The binder covers a patch of β-sheet on a bacterial single-stranded DNA-binding protein, where valine, leucine and isoleucine side chains lie among charged residues and neighboring loops. It is a 63-residue minibinder whose second helix makes most of the contacts, while its first touches the target's N-terminus.

Target sequence: MNFNKVVLVGRVATDPEMRSTPAGQSVCTFRLATNRIWTEKDSGQKKEKTEYHNIVLWRRLAEIASQFLTKGSLVLIEGRLETKSWQDSSGNRRFRTEVVGQIMQLGPRAAGKTPPSPKEKEAPQEDIPIIEEKSEIEEKPEEEINIKDIPF

Starting binder: HESDEELERFYRRLMRRLRRIIREIEAQPDDGDDDNRDILRMLYRYKKYQERRFREEMRRRRQ

All structures and binding outcomes here are computed predictions, not experimental findings. Every mutation is in the binder, and each mutant is built on and compared with the best design so far.

## Arg45Asn

Arg45, in helix 2, forms a salt bridge with the target's Asp127. What does Arg45Asn do?

The mutant ranks worse and is dropped. It cannot be placed reliably on the target, so the lost charge pair is only a possible cause.

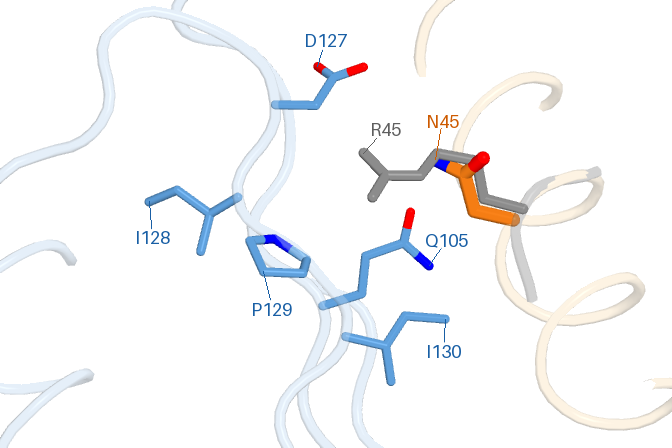
Arg45Asn overlaid on the earlier pose, with the old side chain gray, the new one orange, and target residues including Gln105 and Asp127 blue. The close-ups each come from a single predicted structure, whose polar contacts are dashed; the text follows the consensus of the predictions, so the two can differ.

## Arg45Asn and Arg53Lys

Arg53, two turns along, pairs with the target's Glu78 but lies near its positive Lys5. What if Arg53Lys accompanies Arg45Asn?

The pair underperforms in silico and is discarded. Its binding mode is uncertain, and since Arg45Asn alone also loses ground, lysine's own effect is unclear.

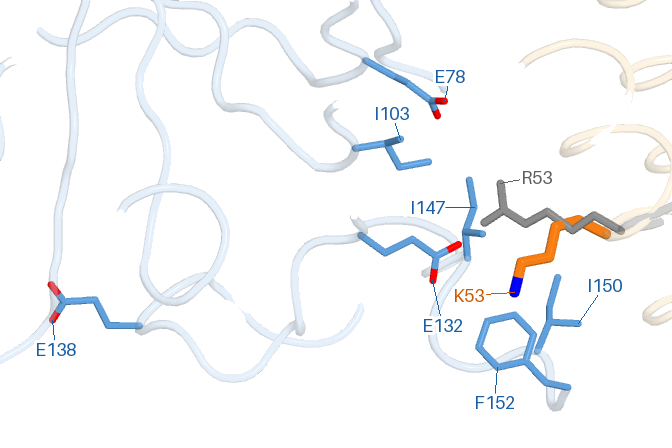
Arg53Lys, with target residues including Glu78, Ile103 and Glu132.

## Phe10Gly and Arg53Val

Phe10, in helix 1, rests against the target's Met1 and Phe3. How does Phe10Gly fare with Arg53Val, which replaces a partner of target Glu78?

The calculation disfavors this mutant and finds no dependable placement. Losing either the aromatic ring or the charge could be responsible.

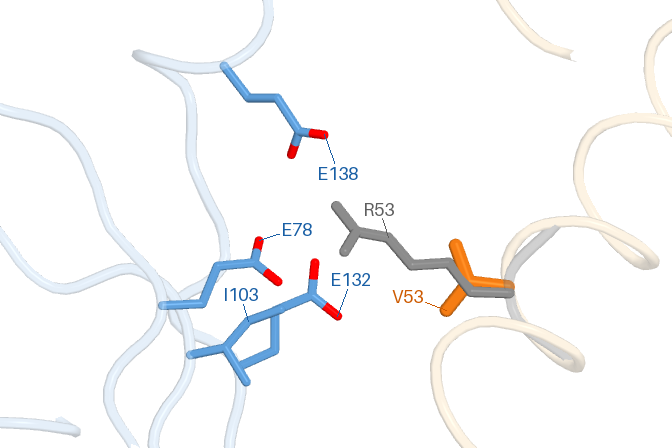
Arg53Val overlaid on the earlier pose, with target Glu78, Ile103 and Glu132.

## Arg53Asp

What happens when Arg53Asp alone reverses the charge facing the target's Glu78?

A weaker binder is expected, so the starting design stays. The geometry is unresolved, though repulsion between the two carboxylates is plausible.

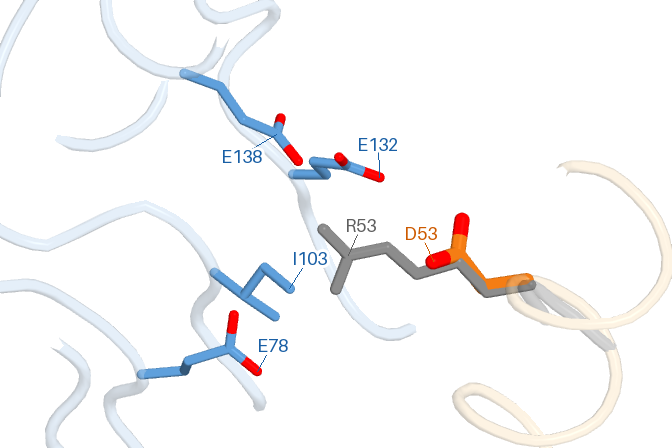
Arg53Asp overlaid on the earlier pose, with target Glu78, Glu132 and Glu138.

## Arg13Leu and Asp35Glu

Arg13, in helix 1, has no lasting target contact, while Asp35, in helix 2, pairs with the target's Arg11. Do Arg13Leu and Asp35Glu matter?

The ranking is about level, and neither is kept. Leu13 also lacks a steady partner and the longer Glu35 makes the same salt bridge, which may explain the tie.

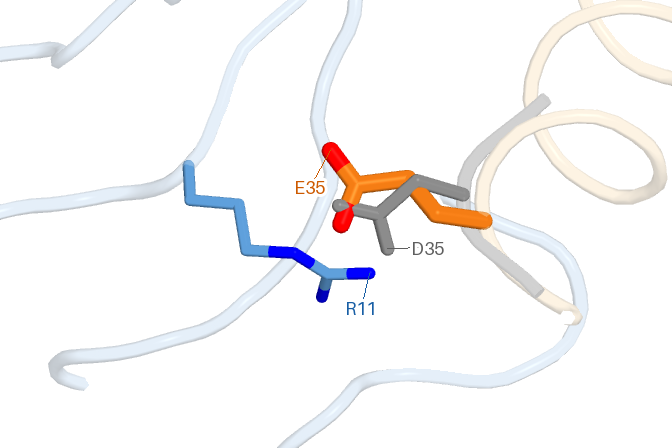
Asp35Glu, with target Arg11.

## Asp35Thr and Tyr49Phe

Tyr49, in helix 2, touches the target's Ile103 and Ile130 and hydrogen-bonds to its Glu132. What comes of Tyr49Phe together with Asp35Thr, opposite target Arg11?

This mutant outperforms the start in silico, and both mutations carry forward. Thr35 holds Arg11 through a hydrogen bond, while Phe49 keeps both isoleucines and gives up the bond to Glu132. A nonpolar ring may suit those neighbors, but neither mutation is tested alone.

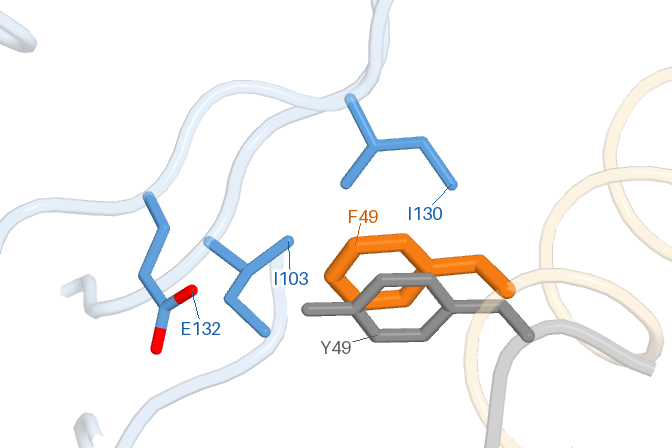
Tyr49Phe, with target Ile103, Ile130 and Glu132.

## Asp38Asn

Asp38, in helix 2, lies against the target's Pro108. What follows when Asp38Asn keeps the shape and removes the charge?

The mutant ranks far worse and is set aside. No trustworthy complex emerges, but the negative charge may matter near the target's Arg109.

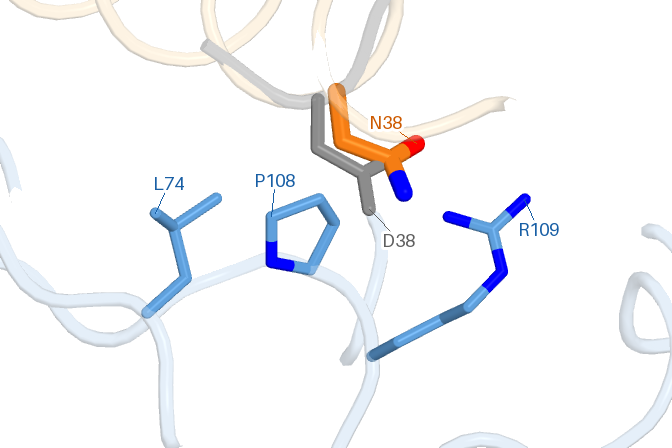
Asp38Asn overlaid on the earlier pose, with target Leu74, Pro108 and Arg109.

## Arg45Asn with Thr35 and Phe49 in place

Arg45 now hydrogen-bonds to the backbone of target Ile128 as well as pairing with Asp127. How does Arg45Asn fare here?

It is favored by the calculation and joins the best design so far. Asn45 keeps the backbone bond and trades the salt bridge for contact and a hydrogen bond with target Gln105. The same mutation ranks worse in the starting design, so its value apparently depends on the residues at 35, 49 or both.

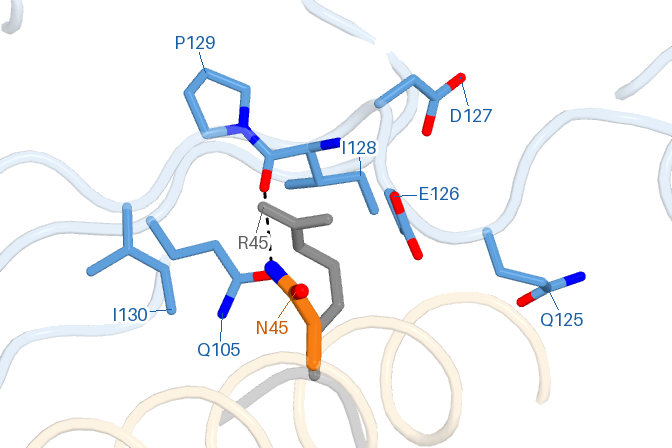
Arg45Asn, with target residues including Gln105, Asp127 and Ile128.

## Asp34Glu and Gln50Lys

In helix 2, Asp34 has no regular partner, and Gln50 hydrogen-bonds to the target's Glu78. What do Asp34Glu and Gln50Lys bring?

The mutant is expected to be a stronger binder, and both are kept. Glu34 reaches target Arg109, and Lys50 forms a salt bridge with Glu78, which the binder's Arg53 releases. Either new charge pair could account for the gain.

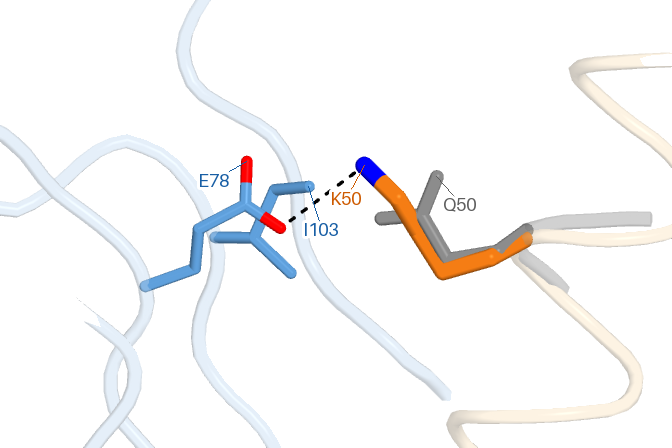
Gln50Lys, with target Glu78 and Ile103.

## Phe10Ser, Asp38Leu and Arg41Pro

Phe10 now touches target Phe3, Asp38 meets target Pro108 and pairs with Arg109, and Arg41 pairs with target Glu126. How do Phe10Ser, Asp38Leu and Arg41Pro do together?

They underperform in silico and are dropped. Ser10 only grazes Phe3, Leu38 shifts to target Leu74, and Pro41 makes no lasting contact. The lost salt bridges may contribute, as may proline's tendency to disrupt a helix.

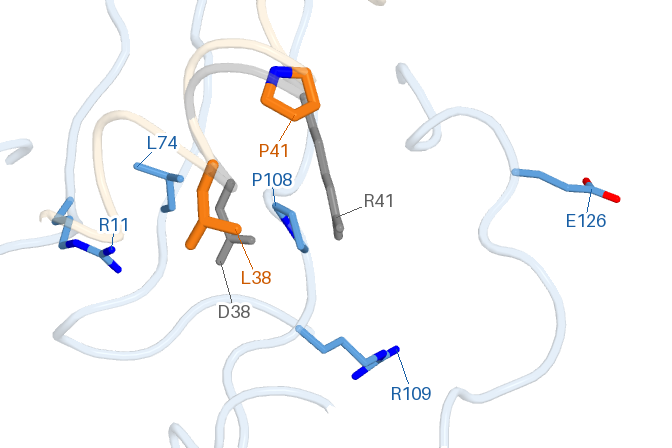
Asp38Leu and Arg41Pro, with target residues including Leu74, Arg109 and Glu126.

## Asp38Tyr and Phe49Trp

Asp38 faces the target's Pro108 and Arg109, and Phe49 its Ile103, Ile130 and Glu132. What is the effect of enlarging both, with Asp38Tyr and Phe49Trp?

The result ranks worse and is not kept. Trp49 has the same neighbors, while Tyr38 touches target Leu74, Pro108 and Ala110 without the Arg109 salt bridge. That again suggests a need for charge at 38, though tryptophan may share the blame.

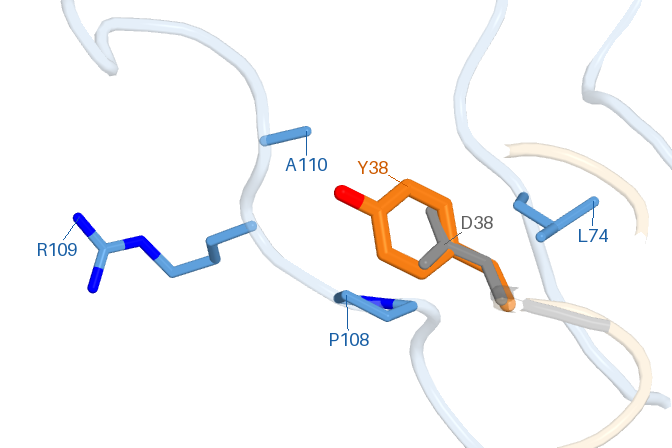
Asp38Tyr, with target Leu74, Pro108, Arg109 and Ala110.

## Lys50Leu

Lys50 pairs with the target's Glu78. How does the nonpolar swap Lys50Leu compare?

A far weaker binder is predicted, so lysine stays. Leu50 finds target Phe152, which probably cannot make up for leaving Glu78 without its positive partner.

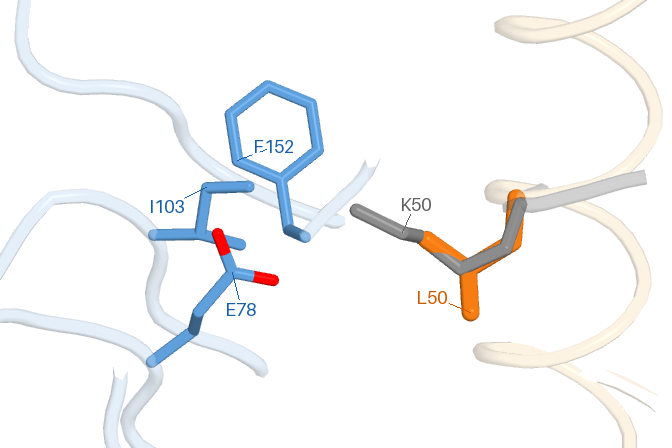
Lys50Leu, with target Glu78, Ile103 and Phe152.

## Phe10Ile, Arg13Ala and Arg53Lys

Phe10 leans on target Phe3, Arg13 remains unengaged, and Arg53 now pairs with target Glu132. Where do Phe10Ile, Arg13Ala and Arg53Lys leave the design?

It ranks better, and all three carry forward. Ile10 and Lys53 keep the same partners and Ala13 has none, so the contacts do not explain the gain.

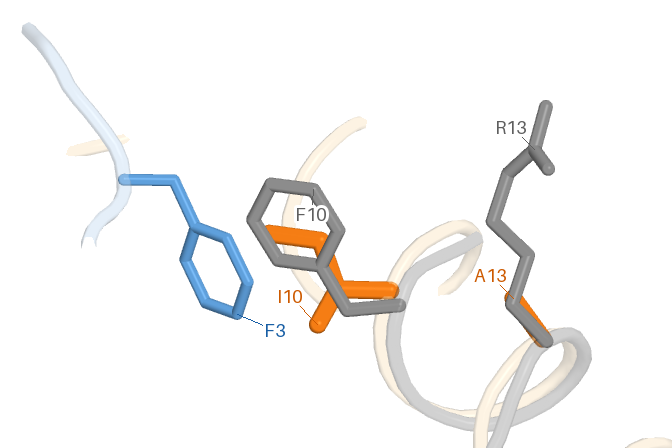
Phe10Ile and Arg13Ala, with target Phe3.

## Glu2Leu

Glu2, in the binder's opening loop, touches the target's Met1. Does Glu2Leu shift the ranking?

The calculation rates the two about equally, and Glu2 stays. Leu2 still meets Met1. The binder's Ile10 leaves target Phe3 for Ile150, and its Leu7 gains target Pro151 and Phe152, which suggests that helix 1 has comparable alternative partners.

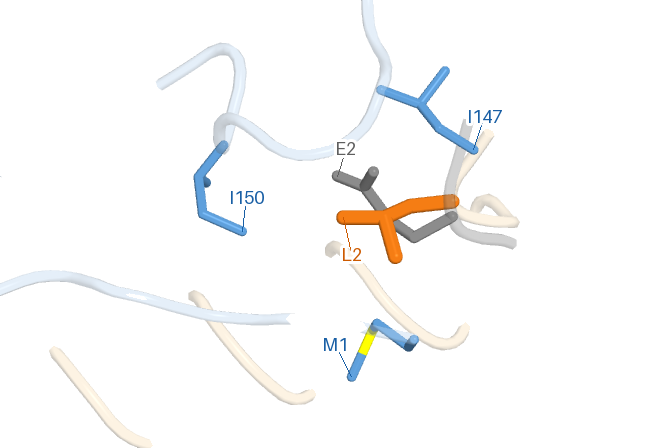
Glu2Leu, with target Met1, Ile147 and Ile150.

## His1Met and Tyr46Asn

His1 has no settled contact, whereas Tyr46, in helix 2, covers the target's Val7 and Leu76 and hydrogen-bonds to its Glu78. What about His1Met with Tyr46Asn?

The pair is heavily disfavored by the calculation and is dropped. The new methionine stays unengaged, and Asn46 keeps the hydrogen bond but loses the hydrophobic contacts. That loss is the likelier cause, and new contacts from helix 1 to target Ile150 and Phe152 do not appear to offset it.

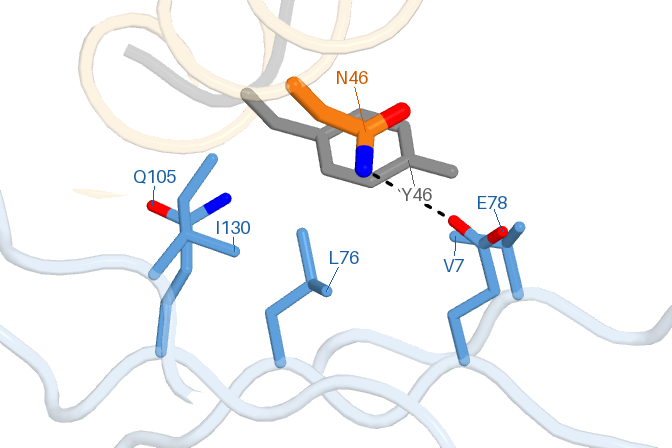
Tyr46Asn, with target residues including Val7, Leu76 and Glu78.

## Ile39Trp and Lys50Tyr

Ile39, in helix 2, sits against the target's Val9 and Leu74, and Lys50 pairs with its Glu78. How do the aromatic replacements Ile39Trp and Lys50Tyr fare?

They underperform by a wide margin in silico and are rejected. With no reliable structure, crowding at 39 and the lost charge at 50 are both only candidate causes.

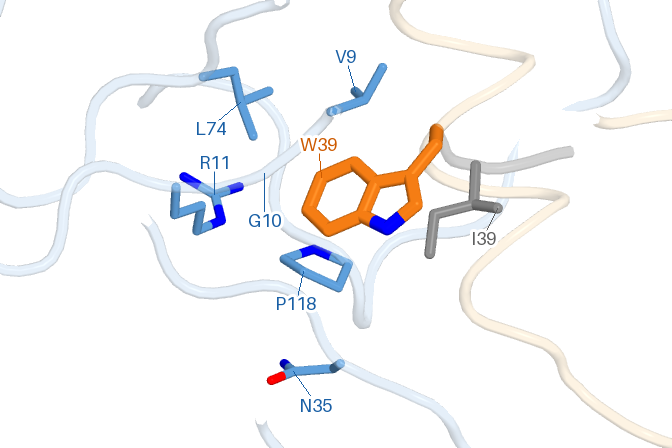
Ile39Trp, with target residues including Val9, Arg11 and Leu74.

## The resulting design

The best design overall carries Phe10Ile, Arg13Ala, Asp34Glu, Asp35Thr, Arg45Asn, Tyr49Phe, Gln50Lys and Arg53Lys. It ranks far better than the start, and its interface is predicted with confidence.

Its sequence: HESDEELERIYRALMRRLRRIIREIEAQPDDGDETNRDILRMLYNYKKFKERKFREEMRRRRQ

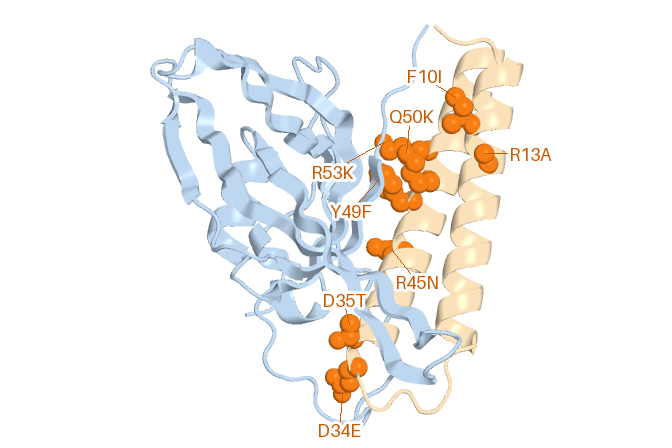
The final complex, with the target pale blue, the binder pale orange, and side chains that differ from the start as orange spheres.

The predictions favor a hydrophobic stripe along helix 2: Ile39 on the target's Val9 and Leu74, Tyr46 on its Val7 and Leu76, and Phe49 on its Ile103 and Ile130. The binder's Met42, never varied, sits centrally against target Leu74 to Leu76, Gln105, Gly107 and Pro108.

Around that stripe, they favor complementary polar groups: acids at 34 and 38 for target Arg109, lysines at 50 and 53 for target Glu78 and Glu132, and threonine at 35 for target Arg11. Asparagine at 45, bonding to target Gln105 and Ile128, is favored once Thr35 and Phe49 are present. In helix 1, a hydrophobic residue at 10 maintains contact with target Phe3.

The clearest things to avoid are neutralizing Asp38, making Lys50 nonpolar and placing an acid at 53. Shrinking Tyr46, enlarging Ile39, a tiny residue at 10 and proline in helix 2 also appear in disfavored mutants, though only alongside other mutations.